Biochemist: The target is L-rhamnose mutarotase from an Acidobacteriota bacterium: MRQAFILTIRPGMEERYRETHRAVWPELIVEASRAGIRNHSSFVNGRTVFVYVEADNIDEANEKLMQVPIKLRWNKFMEDILEPGSTPLEEVFHMD

The starting nanobody, numbered sequentially, is: EVQLVESGGGLVQAGGSLRLSCVASGITISDDNLAWYRQPPGNERDWVATIFEDYTYYADSVKGRFTVSRDNAKNTLYLQMNSLEPEDTATYYCWDDDNKIWGQGTLVTVSS

Predicted structure:
Amino acid sequence: MRQAFILTIRPGMEERYRETHRAVWPELIVEASRAGIRNHSSFVNGRTVFVYVEADNIDEANEKLMQVPIKLRWNKFMEDILEPGSTPLEEVFHMD
Amino acid sequence: EVQLVESGGGLVQAGGSLRLSCVASGITISDDNLAWYRQPPGNERDWVATIFEDYTYYADSVKGRFTVSRDNAKNTLYLQMNSLEPEDTATYYCWDDDNKIWGQGTLVTVSS
């Protein structure tokens, strides 16, 4: 299963976003894998972030992640960098 | 003054075991996000293990051989290292992410 969405970087935080994502906390990556995330890519253009993720069950993986303390700590860390909220994207084409 | 001090490093034969300690002074570490890192000779500092609340995390290279733990009464973080390999040779550092403090390091050398 695949999911994509848009996040918005706060004005002036573009390089900060890049810095934190070059060194994502290792323990967060471990928890994402435990939750079933297999692919996660973030693409940046200006203040716009395009996120793509894959898992066997996206909703279940996201639910598991939101219950672990290290993910909540990461979300709080990102509050100064990202504007709140996300924009879901509709998948309109897929090729294996 | 706030300090983290590692100890327990030394020379050990491959297949052996060591227990590293990191004692905190000037702060209480019982609720902190605590980690072990290591720097092999001539290389960058690599993540080894983390303990946060009741959760523990390990790098793939040490999983099943190393165990991170803490003793809140002694204000101490531990790393139990079993089945040591020459590739585990490094200076080991403790890290407190809440206070942004590194220890001074303790050298572990694993000989063939």

Structural biologist: All structures and binding outcomes here are computed predictions, not measurements.

Biochemist: In the binder's CDR2, Thr50 hydrogen-bonds to target Glu27, and Phe52 rests against target Pro69, Ile70 and Arg73. Tell me what Thr50→Val with Phe52→His does to affinity.

Structural biologist: Lowers it sharply in the prediction, leaving no reliable pose. Losing either the hydroxyl or the hydrophobic ring could be responsible.

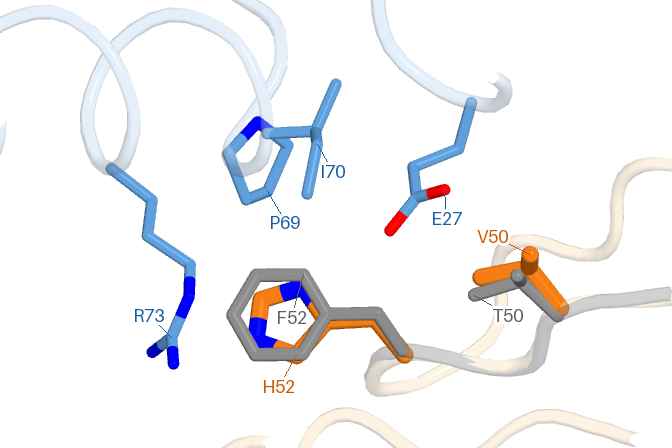
Thr50→Val and Phe52→His overlaid on the parent's pose, with old side chains gray, new ones orange, and target Glu27, Pro69, Ile70 and Arg73 blue. Each close-up shows one of several predicted models, with close polar atoms joined by dashes; some don't hold up in repeat predictions, and the text doesn't count them.

Biochemist: CDR1's Asn33 hydrogen-bonds to target Glu27, and CDR2's Tyr55 touches target Pro69. Assess whether Asn33→Ser with Tyr55→Arg damages binding.

Structural biologist: It does; predicted binding suffers badly. No dependable pose emerges to show which mutation matters.

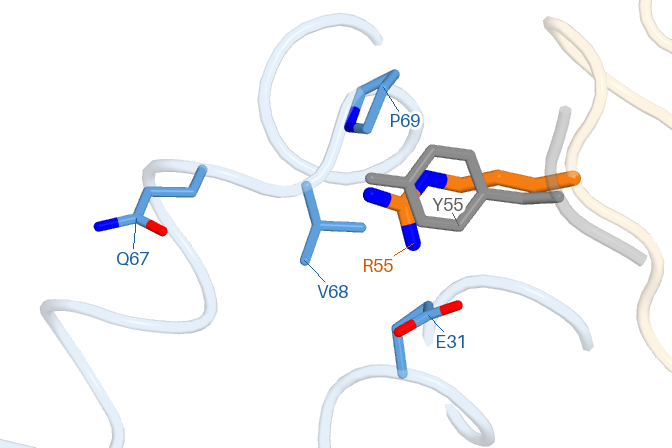
Tyr55→Arg, with target Glu31 and Pro69.

Biochemist: CDR3's Asp97 forms a salt bridge with target Arg73. What does Asp97→Gln do to affinity, together with Asn33→Tyr at the bond to target Glu27?

Structural biologist: Lowers predicted affinity. The pose is uncertain, though tyrosine may be too bulky there.

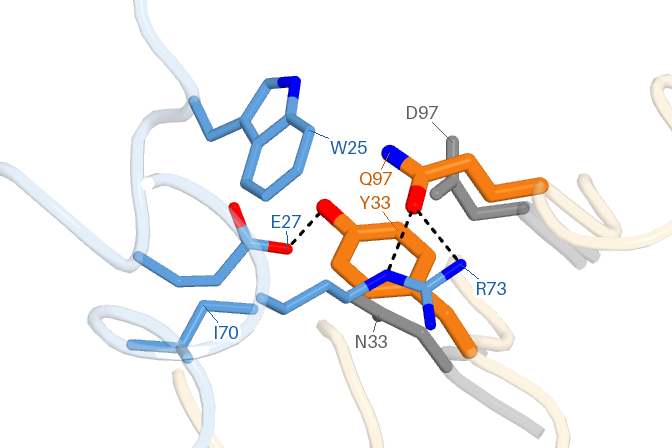
Asn33→Tyr and Asp97→Gln, with target Glu27 and Arg73.

Biochemist: Binder Asp97 and Asp98 both pair with target Arg73. Is the mutant with Asp97→Arg and Asp98→Gly worse than the parent?

Structural biologist: No, it is predicted to bind better, and becomes the parent. Arg97 lies against target Trp25 and forms a salt bridge with Glu27, while Gly98 makes no lasting contact. The new interactions apparently outweigh the lost bridges, though either mutation may contribute.

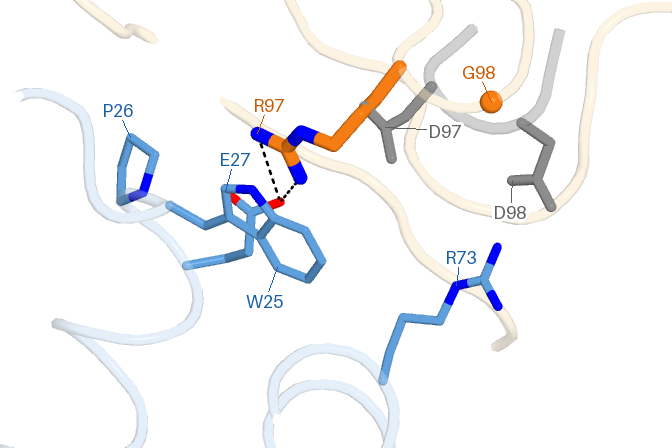
Asp97→Arg and Asp98→Gly, with target Trp25, Glu27 and Arg73.

Biochemist: CDR2's Tyr57 covers target Glu27, Val30 and Glu31, hydrogen-bonding to the last. Tell me what Tyr57→His does to affinity.

Structural biologist: Lowers it greatly in the model, with no convincing pose. The smaller ring probably covers this helix poorly.

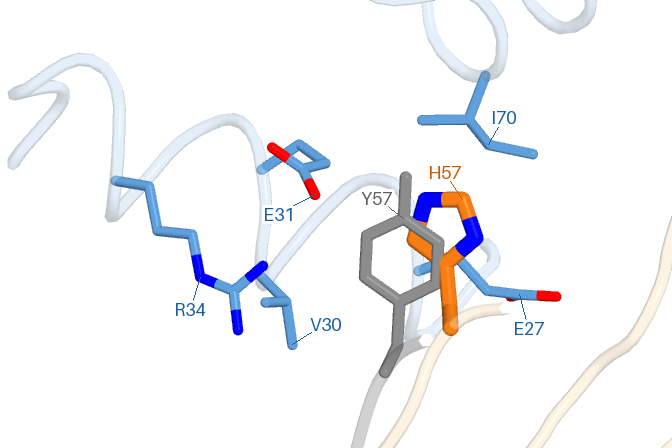
Tyr57→His, with target Glu27, Val30 and Glu31.

Biochemist: Binder Asn33 bonds to target Glu27, while CDR2's Tyr58 only grazes target Val30. Assess whether Asn33→Gln with Tyr58→Leu damages binding.

Structural biologist: It doesn't; predicted binding is stable, and the parent stays. Gln33 keeps the bond and reaches target Trp25 and Ile70, while Leu58 has no steady partner. The added packing brings no evident net gain.

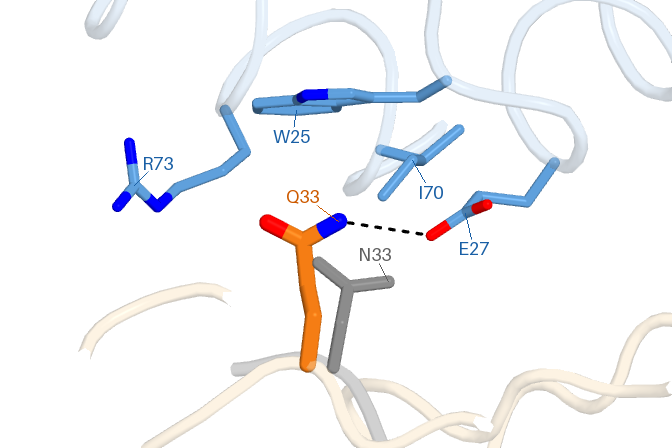
Asn33→Gln, with target Trp25, Glu27 and Ile70.

Biochemist: In CDR2, Glu53 leans on target Pro69 and Thr56 brushes target Arg34. What does Glu53→Ala with Thr56→Val do to affinity?

Structural biologist: Lowers computed affinity steeply, and the pose becomes unreliable. Those modest contacts don't readily explain so large a loss.

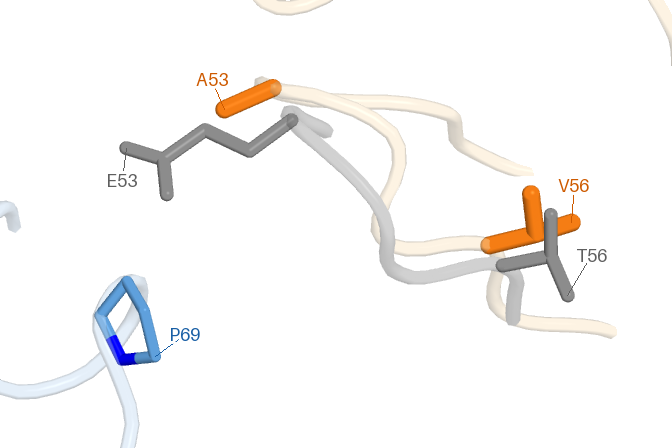
Glu53→Ala and Thr56→Val overlaid on the parent's pose, with target Pro69.

Biochemist: Is the binder worse after Asn33→Pro, which replaces a hydrogen-bond donor to target Glu27?

Structural biologist: No, it is expected to bind better, so this is the new parent. Pro33 sits against target Ile70, although binder Lys100 now approaches the similarly charged target Arg16. Nonpolar contact or a stiffer CDR1 may repay the lost bond.

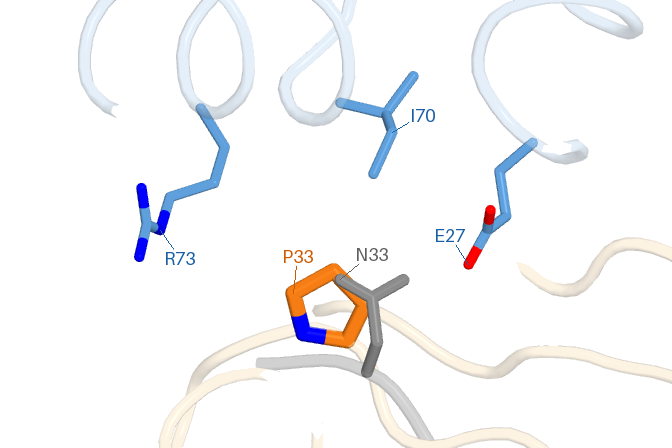
Asn33→Pro, with target Glu27, Ile70 and Arg73.

Biochemist: Binder Pro33 touches target Ile70, and binder Thr50 bonds to target Glu27. Tell me what Pro33→Lys with Thr50→Asp does to affinity.

Structural biologist: Lowers it drastically in the prediction, and the pose changes. Lys33 contacts target Phe77 and pairs with Asp80, but lies near positive Arg16, which forms a salt bridge with binder Asp50. Repulsion between Asp50 and target Glu27 may disfavor the original site.

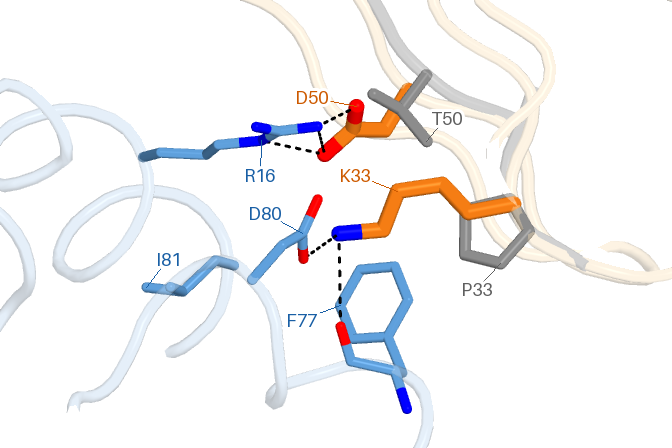
Pro33→Lys and Thr50→Asp, with the parent overlaid on the mutant's pose beside target Arg16, Phe77 and Asp80.

Biochemist: In the Pro33 parent, Tyr57 still spans target Glu27, Val30 and Glu31. Assess whether Tyr57→His damages binding here.

Structural biologist: It does; modelled binding suffers severely. His57 keeps the bond to target Glu31 but trades Val30 for Ile70, while binder Tyr58 and Asp60 engage target Arg34. That suggests the hydrogen bond cannot substitute for tyrosine's fit.

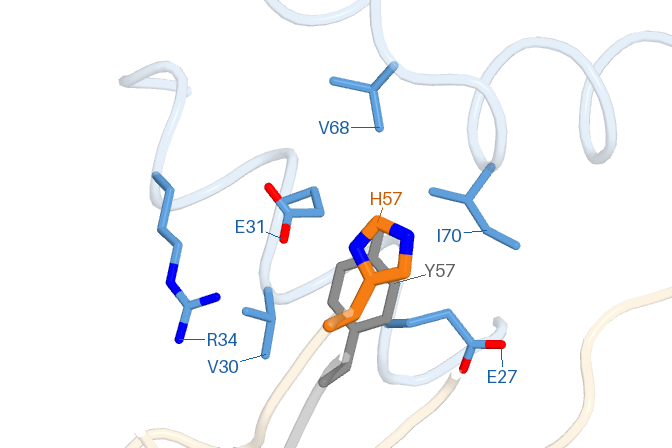
Tyr57→His, with target Val30, Glu31, Arg34 and Ile70.

Biochemist: Binder Arg97 contacts target Trp25 and pairs with Glu27. What does Arg97→Lys do to affinity?

Structural biologist: Lowers predicted affinity. Lys97 still touches Trp25 but loses the salt bridge here. Arginine's flat, broad guanidinium probably serves both partners better.

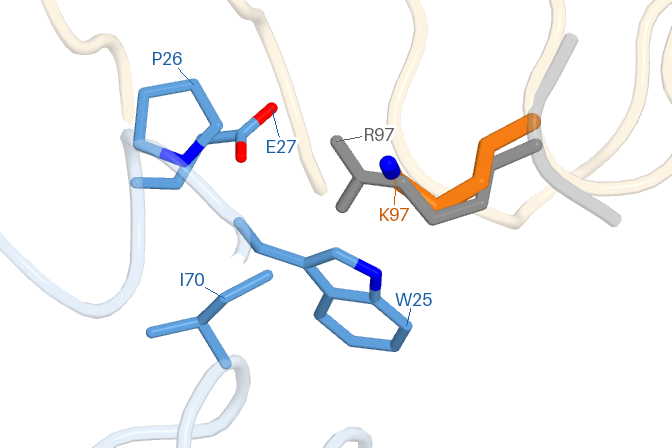
Arg97→Lys, with target Trp25 and Glu27.

Biochemist: At those same contacts, is the Arg97→Val mutant worse than the parent?

Structural biologist: Yes, it is predicted to bind worse. Val97 retains contact with target Trp25, and binder Pro33 replaces Asp32 in packing against target Arg73. The missing salt bridge is a likely cost.

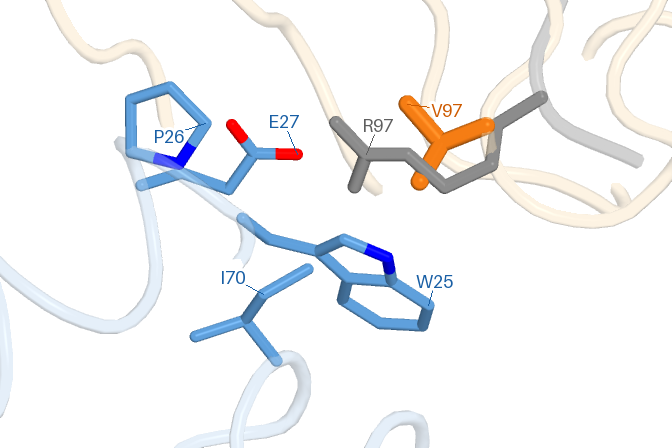
Arg97→Val, with target Trp25 and Glu27.

Biochemist: Return to binder Pro33, against target Ile70, and binder Thr50, bonded to target Glu27. Tell me what Pro33→Ser with Thr50→Ser does to affinity.

Structural biologist: Raises it in the prediction, and both mutations carry forward. Both serines hydrogen-bond to Glu27, and two small donors plausibly suit that carboxylate. Elsewhere, binder Tyr57 gains contact with target Arg34, binder Lys100 leaves target Arg16, and binder Asp32 loses its packing against target Arg73.

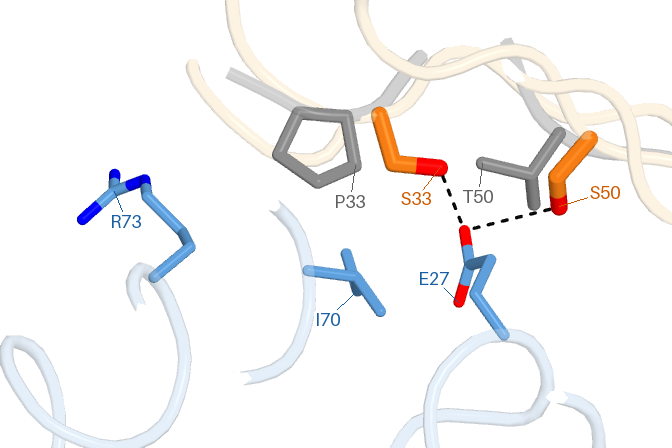
Pro33→Ser and Thr50→Ser, with target Glu27, Ile70 and Arg73.

Biochemist: Assess whether Ser50→Arg, replacing one of those donors to target Glu27, damages binding.

Structural biologist: It does; predicted binding suffers heavily, with no trustworthy pose. Despite its complementary charge, arginine probably cannot fit.

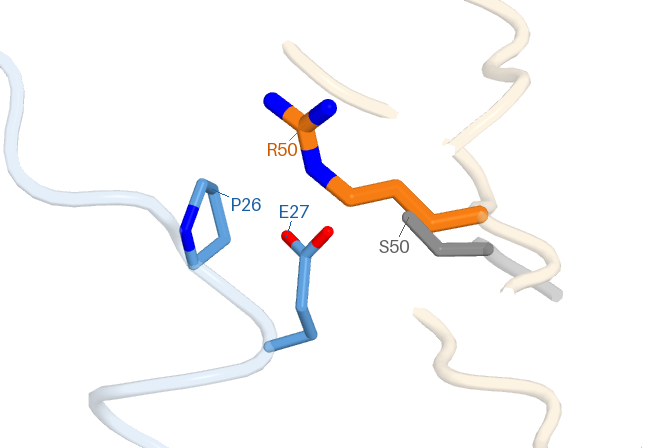
Ser50→Arg, with target Pro26 and Glu27.

Biochemist: Binder Tyr57 lies along the target helix, bonding to Glu31, and binder Arg97 engages target Trp25 and Glu27. What does Tyr57→Phe with Arg97→Lys do to affinity?

Structural biologist: Lowers modelled affinity sharply. Phe57 loses that bond and its contacts with target Val30 and Arg34, picking up Ile70. Lys97 keeps both interactions this time, so the missing hydroxyl is suspect, but lysine alone is also unfavorable in the earlier parent.

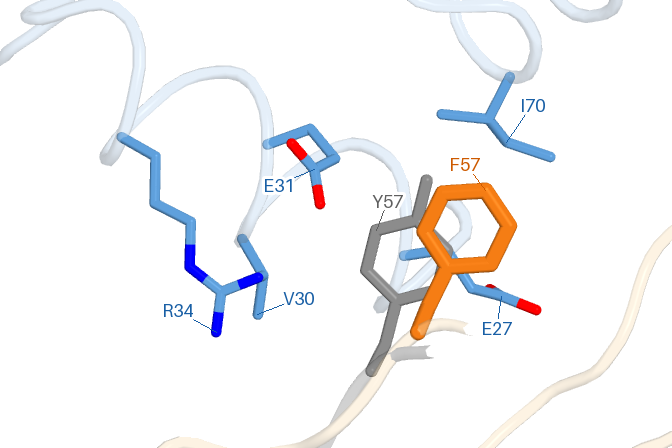
Tyr57→Phe, with target Val30, Glu31, Arg34 and Ile70.

Biochemist: Binder Ser33 bonds to target Glu27, and binder Thr56 skims target Arg34. Is binding worse after Ser33→Gly with Thr56→Ile?

Structural biologist: No, it is predicted to be about the same, and the parent stays. Neither new residue holds a contact, and packing against target Pro69 and Arg34 thins. Binder Asp32 settles against target Arg73, perhaps compensating.

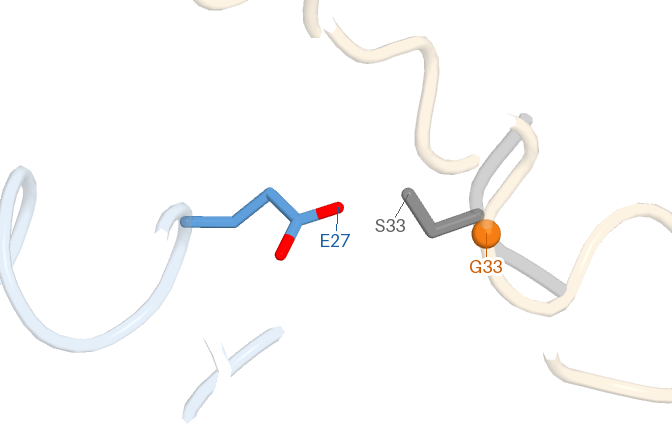
Ser33→Gly, with target Glu27.

Biochemist: Binder Tyr55 rests on target Pro69. Tell me what Tyr55→Ala does to affinity.

Structural biologist: Leaves predicted affinity essentially unchanged, so the parent is retained. Ala55 has no steady contact, suggesting that this ring is dispensable.

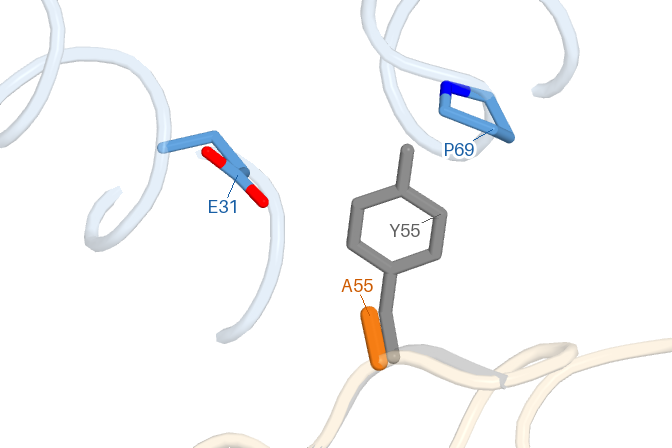
Tyr55→Ala, with target Glu31 and Pro69.

Biochemist: CDR1's Asp32 forms a salt bridge with target Arg73, and binder Phe52 covers target Pro69, Ile70 and Arg73. Assess whether Asp32→Ser with Phe52→Trp damages binding.

Structural biologist: It does; computed binding suffers greatly. Ser32 loses the bridge, while Trp52 keeps the same partners. Binder Ser33, Glu53 and Tyr57 lose their respective contacts with target Glu27, Pro69 and Val30. The larger ring may shift the interface, but the lost charge could matter as much.

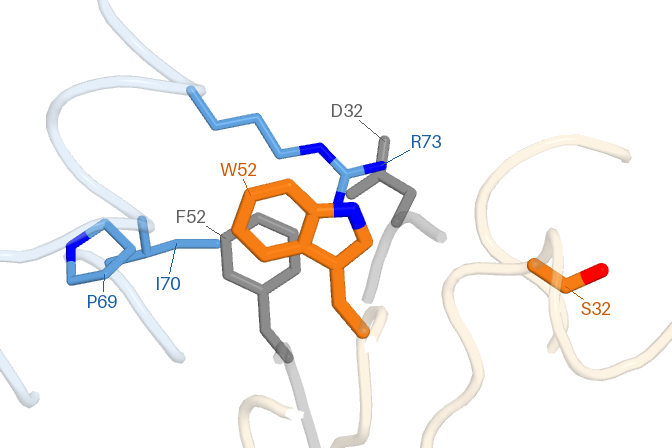
Asp32→Ser and Phe52→Trp, with target Pro69, Ile70 and Arg73.

Biochemist: Which design is best overall?

Structural biologist: The one carrying Asn33→Ser, Thr50→Ser, Asp97→Arg and Asp98→Gly. It has a confidently modelled interface and is predicted to bind far better than the start: EVQLVESGGGLVQAGGSLRLSCVASGITISDDSLAWYRQPPGNERDWVASIFEDYTYYADSVKGRFTVSRDNAKNTLYLQMNSLEPEDTATYYCWDRGNKIWGQGTLVTVSS

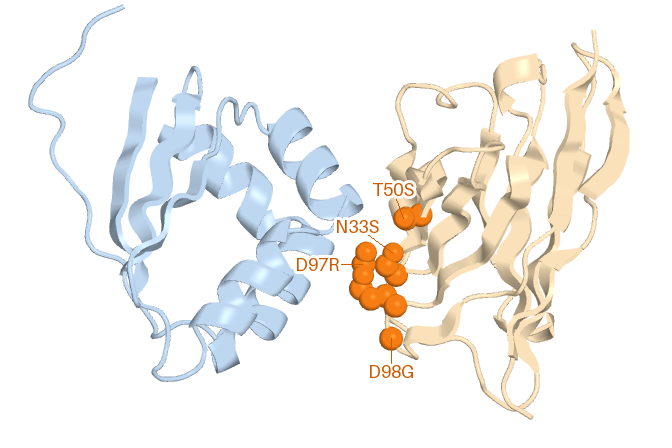
The final complex, with the target pale blue, the binder pale orange and side chains that differ from the start as orange spheres.

Biochemist: What does this target want from a binder?

Structural biologist: The predictions favor surrounding target Glu27 with a small hydroxyl side chain at binder position 50 and arginine at 97, which also reaches target Trp25. Serine at binder position 33 adds another donor, though that position accepts several alternatives. They also favor binder Tyr57 along the helix bearing target Glu31.

The best design keeps Phe52 against target Pro69 and Ile70, Asp32 paired with target Arg73, and framework Trp47 against target Pro26 and Val30, although none is tested alone. Binder Tyr55 appears optional.

In the binder, the predictions argue against histidine at 57, lysine or valine at 97, and arginine at 50. Paired mutations suggest, less firmly, avoiding an acid at 50, removal of the hydroxyl at 50 or 57, and replacement of Phe52.